The target is a DUF732 domain-containing protein from Mycobacterium.

Target sequence: MSYVSQPDAVHWGASACDELRNGADVPAVVSTLKNNGGFTTRDAGAIIGAATSELCPDQHQTAMQWAYGQTAS

Starting nanobody, numbered sequentially along its chain: QVQLVESGGGSVQAGGSLRLSCAASGVISSIKSMGWFRQAPGKQREFVAAIDLTGGDTYYADSVKGRFTITRDNAKNTMYLQMDSLKPEDTAVYYCNAIRDPFIFGGDNYWGQGTQVTVSS

Backbone model:
């Protein structure tokens, strides 16, 4: 994965928010971030967490439930 | 650095209620989330409920929504899980969890010893 600058993170955060608002589940958004953005799973998680906190708080509950599912593993 | 102690587990008939407690101690200033997970014999550990310590928002697995309620007493650093309308499927060891940030994998993540909940028909 290439180094991610702050402007790139804002772009991909906004993209993640759009996907979630259009009904994509969190695993699909993670796949998009990995496949199109070149992020690791860890970085994709961080982008989704930040985006749902700052850009699309209406999606934060969905993202947190996914994140806790990963914590259990 | 963080110790979590669960209590309140036990045996109950279906339809009954139990209340779990988790007392946190140690270096807890960096912890931003606390929650409950459970593991039934032969199954993977699964998320049950969590509370965000900064904003107080709560999160629940679909299987427990409407039946379980997570709360926290900030003055006592204690988290509670009220479990109502219990079903045999809720039988598991319940673990208290504390974590800095659930989106940051590999970070600070602390577990209690577990408390058994048994729900018989």
């Amino acid at each position: 994965m290439s180094y991610v600058s702050q402007p790139d993170a804002v772009h991909w955060g906004a993209s993640a928010c759009d996907e979630l608002r259009n009904g994509a589940d969190v695993p699909a958004v993670v796949s998009t971030l990995k496949n199109n953005g070149g992020f690791t799973t860890r970085d994709a998680g961080a982008i989704i967490g930040a985006a749902t906190s700052e850009l699309c708080p209406d999606q934060h509950q969905t993202a947190m439930q996914w994140a806790y599912g990963q914590t259990a593993s | 650095q963080v110790q979590l102690v669960e209590s309140g587990g036990g045996s109950v008939q279906a339809g009954g209620s139990l209340r779990l407690s988790c007392a946190a101690s140690g270096v807890i200033s960096s912890i931003k989330s606390m929650g409950w997970f459970r593991q039934a014999p032969g199954k993977q550990r699964e998320f049950v409920a969590a509370i965000d310590l900064t904003g107080g928002d709560t999160y629940y697995a679909d299987s427990v929504k409407g039946r379980f309620t997570i709360t926290r007493d900030n003055a006592k650093n204690t988290m509670y899980l009220q479990m109502d309308s219990l079903k045999p499927e809720d039988t598991a060891v319940y673990y208290c969890n504390a974590i800095r940030d659930p989106f940051i994998f590999g970070g600070d993540n602390y577990w209690g010893q577990g408390t058994q909940v048994t729900v018989s028909s």

All structures and binding effects here are computed predictions, not experimental measurements.

## Variant 1

Q: Binder S33 (CDR1) hydrogen-bonds to target Y68, Y59 (CDR2) contacts target Q61, M64 and Y68, and F105 (CDR3) contacts target W66 and Q70. What happens to binding with S to G at position 33, Y to K at 59 and F to D at 105?

A: Predicted binding deteriorates, so the starting design stays. No reliable pose emerges; replacing two contacting rings with charges may cost packing.

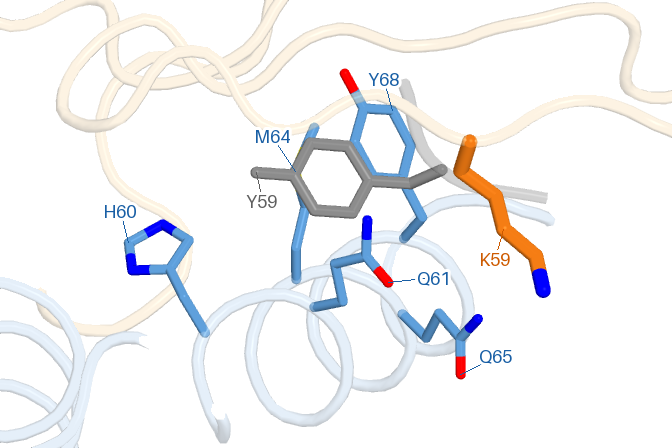
Y to K at 59 near target Q61, M64 and Y68, with the old side chain gray, the new orange and target residues blue. Here and below, any dashes link polar atoms that lie close in one sampled model; the discussion ignores those that don't recur across predictions.

## Variant 2

Q: Binder S33 meets target Y68, F105 meets W66, and N109 grazes T71. True or false: S to R at position 33, F to Y at 105 and N to T at 109 would outperform the best design so far.

A: False, it is predicted to underperform. The pose is uncertain, but arginine may fit poorly beside target Y68.

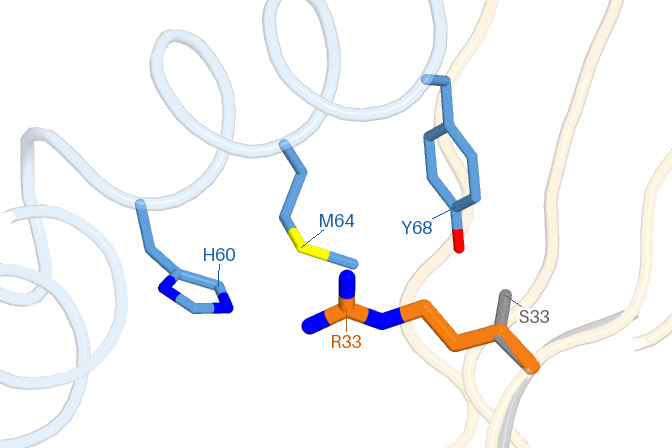
S to R at 33, overlaid on the earlier pose near target M64 and Y68.

## Variant 3

Q: Binder I51 has no lasting contact, P102 touches target M64 and Y68, and F105 touches W66 and Q70. Would I to V at position 51, P to G at 102 and F to N at 105 strengthen, weaken or preserve binding?

A: Weaken it, by this estimate, with no dependable pose. Glycine may loosen CDR3, and asparagine offers little nonpolar surface.

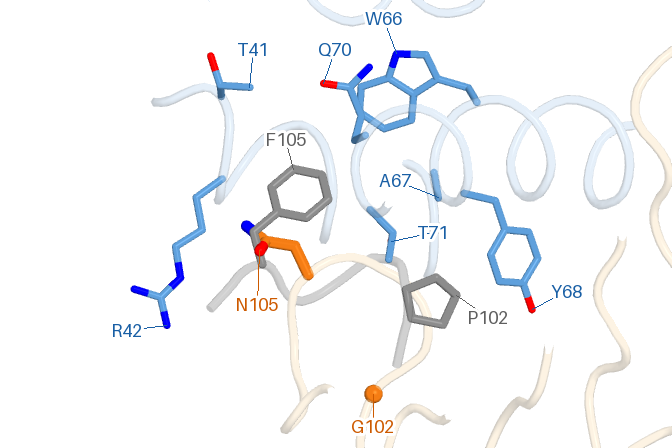
F to N at 105 and P to G at 102, overlaid on the earlier pose near target W66 and Y68.

## Variant 4

Q: Binder A50, Y59 and P102 all touch target Y68. What follows from A to V at position 50, Y to F at 59 and P to H at 102?

A: Predicted binding worsens, and placement is unclear. Larger residues at 50 and 102 could crowd that ring.

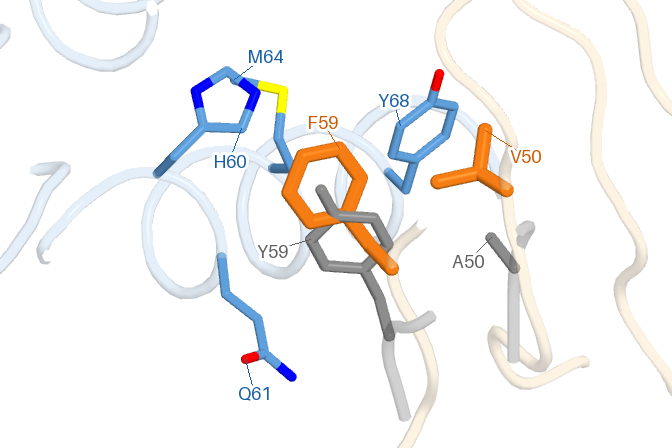
Y to F at 59 and A to V at 50 near target M64 and Y68.

## Variant 5

Q: Binder A50 and Y59 contact target Y68, while N97 brushes T71. True or false: A to M at position 50, Y to R at 59 and N to L at 97 would beat the best design so far.

A: False, the prediction is poorer, without a settled pose. Crowding at 50 or losing the ring at 59 could contribute.

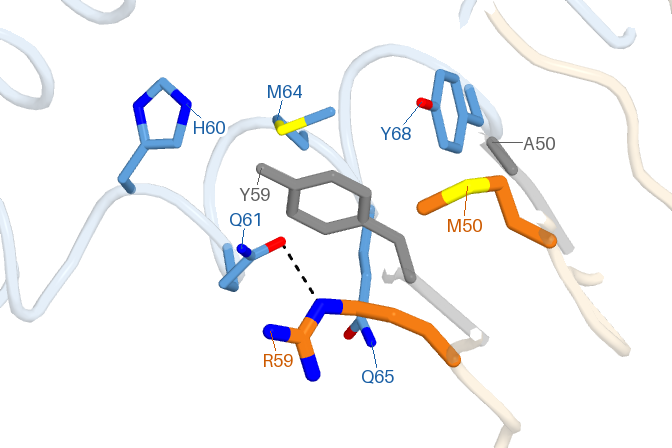
Y to R at 59 and A to M at 50 near target M64 and Y68.

## Variant 6

Q: Binder Y59 touches target Q61, M64 and Y68, while F103 spans G45, G49, A63, M64, W66 and A67. What is your estimate for Y to I at position 59 and F to V at 103?

A: Weaker predicted binding, with no trustworthy pose. Valine probably cannot fill the hollow left by the target's glycines and alanines.

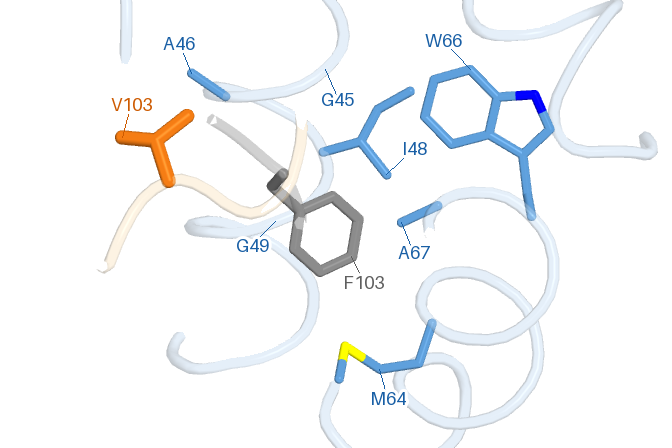
F to V at 103, overlaid on the earlier pose near target G45, G49 and A67.

## Variant 7

Q: Binder S33 bonds to target Y68, I99 grazes T71, and F105 contacts W66 and Q70. What happens with S to I at position 33, I to V at 99 and F to L at 105?

A: Predicted binding improves, making this the best design so far. Binder I33 contacts target M64 and Y68, V99 meets Y68, and L105 adds T41. Binder G35 and N97 gain backbone hydrogen bonds with target Y68. A snugger enclosure of that tyrosine may outweigh the lost serine bond.

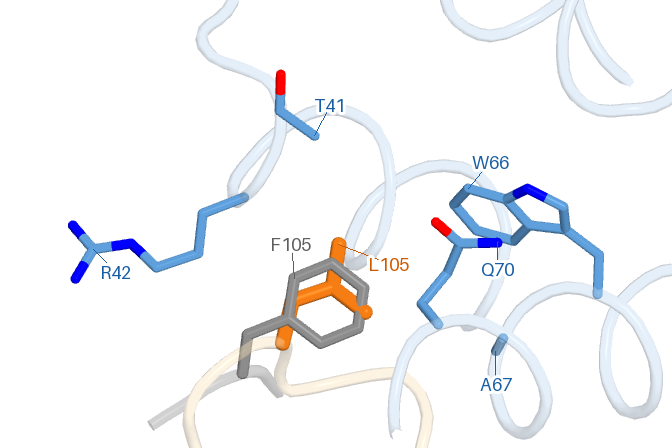
F to L at 105 near target T41, W66 and Q70.

## Variant 8

Q: Binder P102 touches target M64, A67 and Y68; R100 and I104 lack steady contacts. True or false: R to P at position 100, P to V at 102 and I to S at 104 would outperform the best design so far.

A: False, it is predicted to underperform. Binder V102 misses target M64, and Y59 loses Q65, perhaps because the loop shifts.

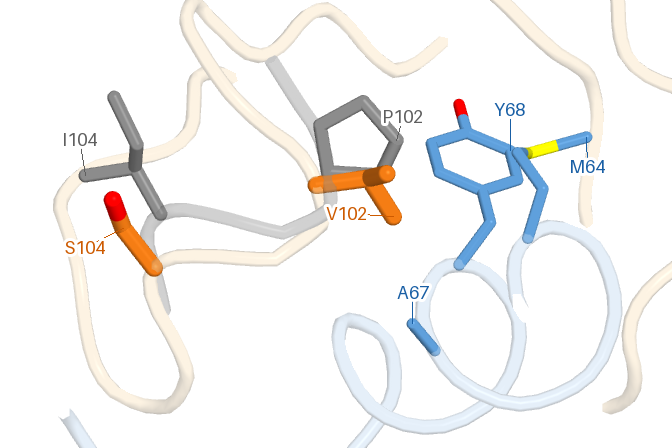
P to V at 102 and I to S at 104 near target M64, A67 and Y68.

## Variant 9

Q: Binder A98 skims target Y68, F103 lies against G49, H60, A63, M64 and A67, and L105 against T41, W66 and Q70. Would A to L at position 98, F to E at 103 and L to Y at 105 strengthen binding?

A: They weaken it greatly, by this estimate. No convincing pose appears; burying glutamate in a largely nonpolar hollow is probably costly.

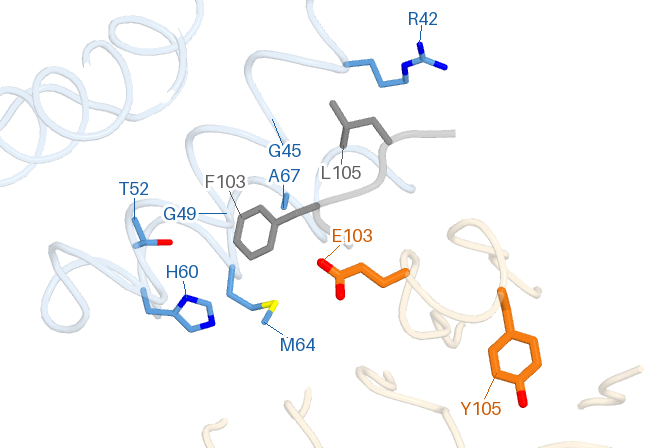
L to Y at 105 and F to E at 103, overlaid on the earlier pose near target R42, G49 and M64.

## Variant 10

Q: Binder P102 contacts target M64, A67 and Y68, while I104 has no regular partner. What happens with just P to V at position 102 and I to S at 104?

A: Predicted binding deteriorates sharply, leaving variant 7 ahead. The pose is unresolved. Variant 8 suffers less, perhaps because its proline at 100 restores some loop stiffness.

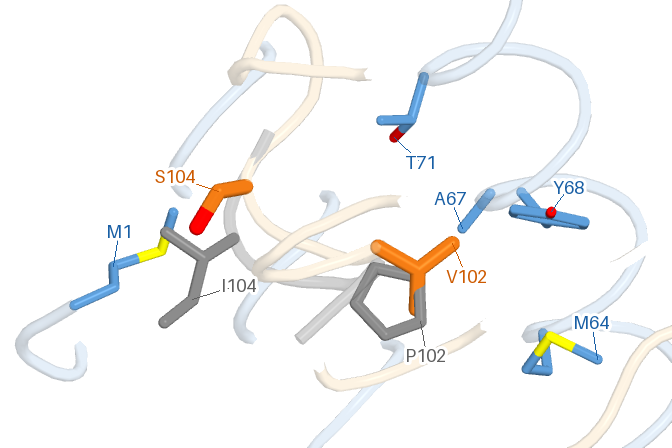
P to V at 102 and I to S at 104 near target A67 and Y68.

## Variant 11

Q: Binder D57 makes no steady contact; Y59 touches target Q61, M64 and Q65. True or false: D to Y at position 57 and Y to F at 59 would beat the best design so far.

A: True, as predicted, and both changes carry forward. Binder Y57 reaches target Q61 while F59 keeps the same partners, suggesting that the added ring usefully widens the interface.

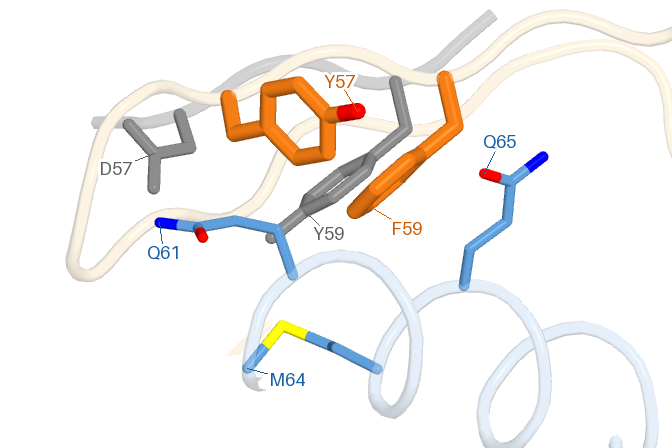
Y to F at 59 and D to Y at 57 near target Q61, M64 and Q65.

## Variant 12

Q: Binder G35 bonds through backbone to target Y68, Y57 touches Q61, and F103 occupies the hollow by G49. What is your estimate for G to T at position 35, Y to V at 57 and F to N at 103?

A: Much weaker predicted binding, with no clear pose. Two contacting rings disappear, and threonine may obstruct target Y68.

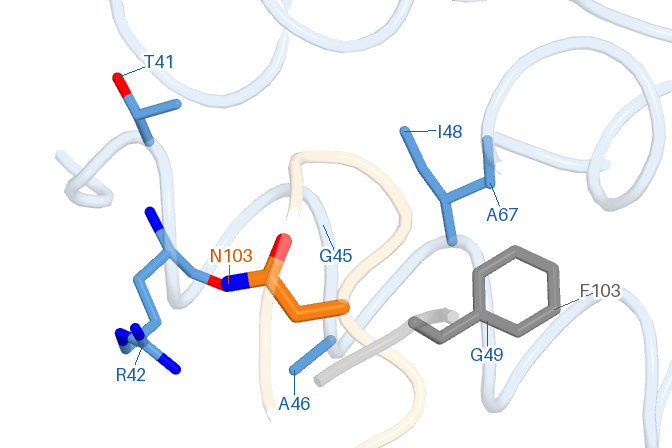
F to N at 103 near target G45, G49 and A67.

## Variant 13

Q: Binder I33 contacts target M64 and Y68, L105 contacts T41 and Q70, and N109 contacts T71. What follows from I to W at position 33, L to I at 105 and N to H at 109?

A: Predicted binding falls steeply. Binder H109 hydrogen-bonds to target T71 and I105 adds W66, but W33 and G35 lose Y68. Tryptophan's bulk may disturb the tyrosine's seat.

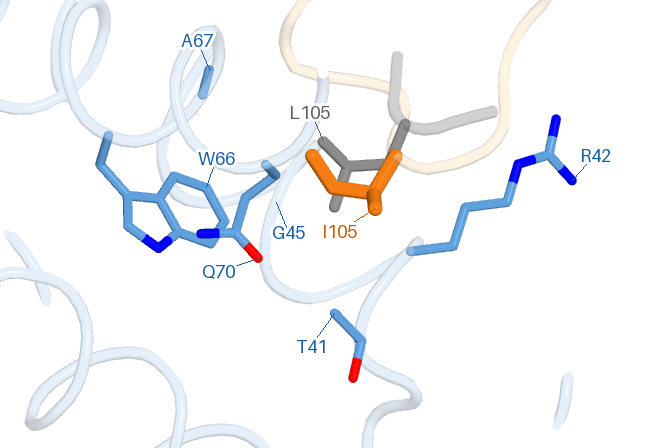
L to I at 105 near target T41, W66 and Q70.

## Variant 14

Q: Binder I33 meets target M64 and Y68, Y57 meets Q61, and D101 has no stable partner. True or false: I to R at position 33, Y to S at 57 and D to K at 101 would outperform the best design so far.

A: False, it is predicted to trail far behind, lacking a credible pose. Arginine again places charge beside a nonpolar patch, a plausible penalty.

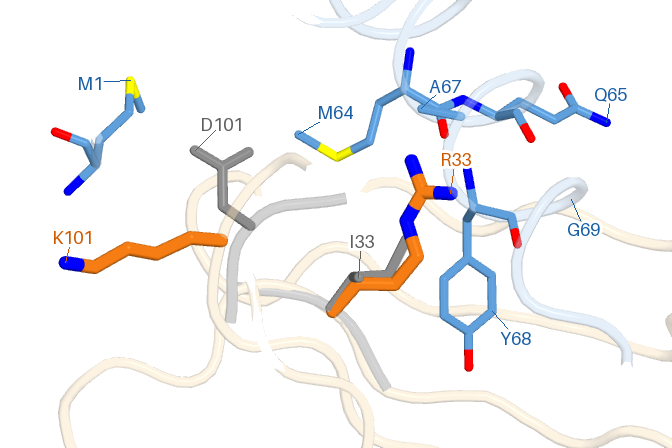
I to R at 33 and D to K at 101, overlaid on the earlier pose near target M64 and Y68.

## Variant 15

Q: Binder I33, F59 and P102 all contact target M64. Would I to S at position 33, F to Y at 59 and P to V at 102 strengthen, weaken or preserve binding?

A: Weaken it substantially, by this estimate. Binder S33 hydrogen-bonds to target Y68 and Y59 to H60, but G35 and N97 lose their backbone bonds with Y68. The new bonds apparently cannot compensate.

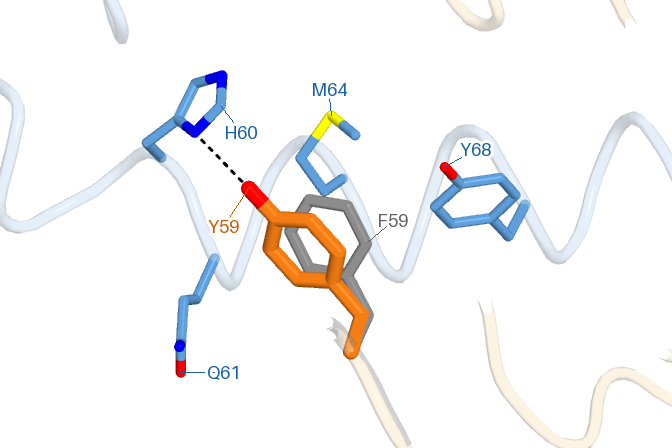
F to Y at 59 near target H60 and Y68, with the old binder overlaid on the new pose.

## Variant 16

Q: Binder I33 and G35 engage target Y68, while D52 barely reaches M64. What happens with I to L at position 33, G to W at 35 and D to I at 52?

A: Predicted binding drops markedly, so variant 11 stays. The pose is doubtful; tryptophan may take the space target Y68 needs.

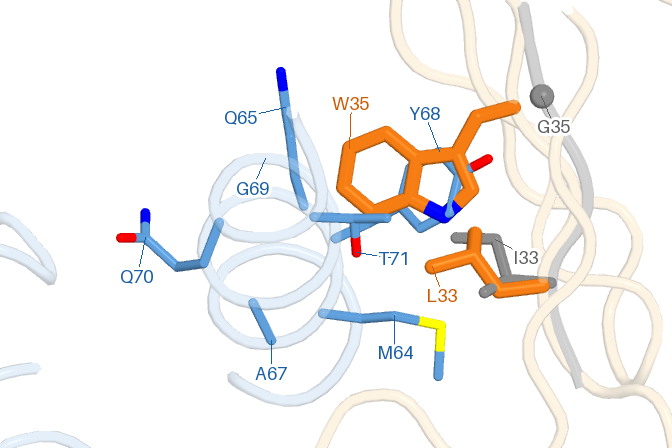
G to W at 35 and I to L at 33, overlaid on the earlier pose near target M64 and Y68.

## Variant 17

Q: Binder D52 grazes target M64, G55 has no lasting contact, and F59 touches Q61, M64 and Q65. True or false: D to E at position 52, G to S at 55 and F to Y at 59 would beat the best design so far.

A: True in the prediction, and all three carry forward. Binder E52 hydrogen-bonds to target H60 and rests against M64, probably thanks to its extra length. Binder Y59 keeps the same partners, and S55 makes no steady contact.

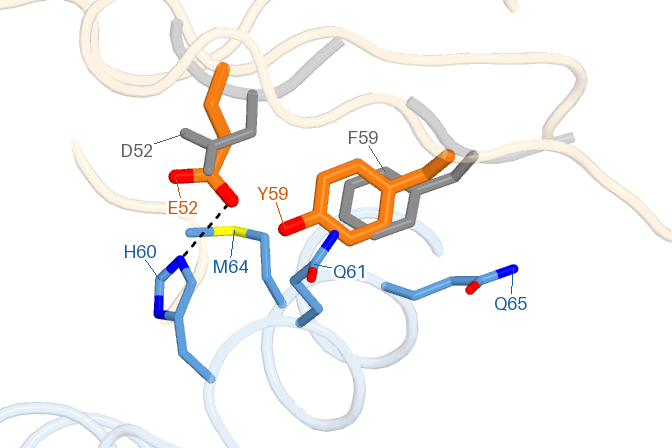
F to Y at 59 and D to E at 52 near target H60, Q61 and M64.

## Variant 18

Q: Binder I33 and P102 contact target M64 and Y68, and Y57 contacts H60 and Q61. What is your estimate for I to S at position 33, Y to N at 57 and P to V at 102?

A: Far weaker predicted binding. Binder V102 keeps proline's contacts and S33 bonds to target Y68, but N57 disengages and G35 loses its bond. Reduced packing at 33 and 57 may be responsible.

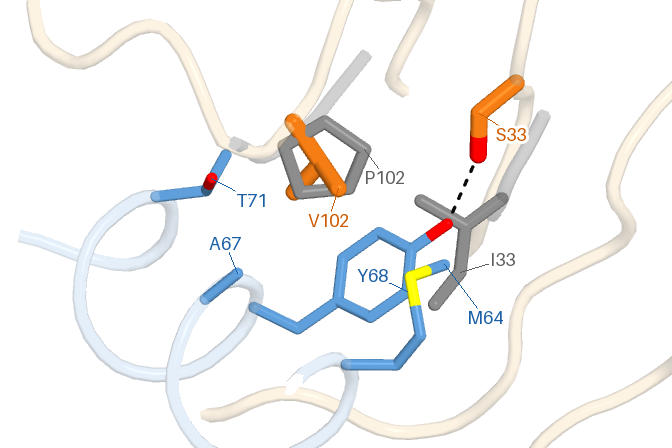
P to V at 102 and I to S at 33 near target M64, A67 and Y68.

## What the predictions favor

Variant 17 is best overall, predicted to bind far better than the start, with moderate confidence in its interface.

Final sequence: QVQLVESGGGSVQAGGSLRLSCAASGVISSIKIMGWFRQAPGKQREFVAAIELTSGYTYYADSVKGRFTITRDNAKNTMYLQMDSLKPEDTAVYYCNAVRDPFILGGDNYWGQGTQVTVSS

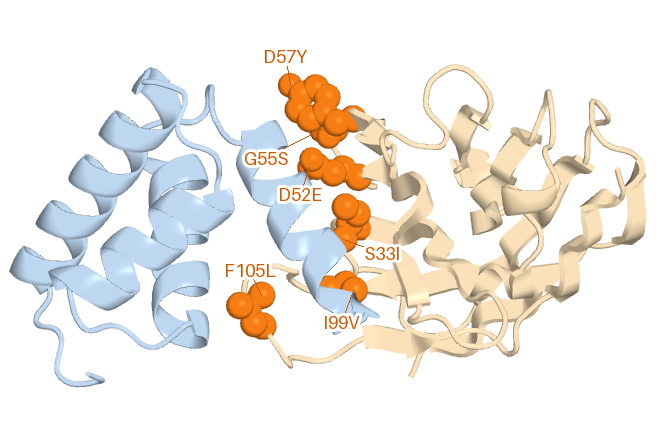
The final complex, with target pale blue, binder pale orange and side chains differing from the start as orange spheres.

Changes came in groups, so individual preferences are inferences. The predictions favor enclosing target Y68 with binder I33, F37, F47, V99 and P102, keeping G35 and A50 small and N97 available for hydrogen bonding. They favor phenylalanine at binder 103 against target G49 and A67, and leucine at 105 beside T41 and Q70. Around target H60 to Q65, they favor aromatic rings at binder 57 and 59 and glutamate at 52.

They disfavor bulk at binder 35 or 50, serine, arginine or tryptophan in place of I33, replacing P102, and small or polar residues at 103. An added hydrogen bond does not appear worth disturbing the fit around target Y68.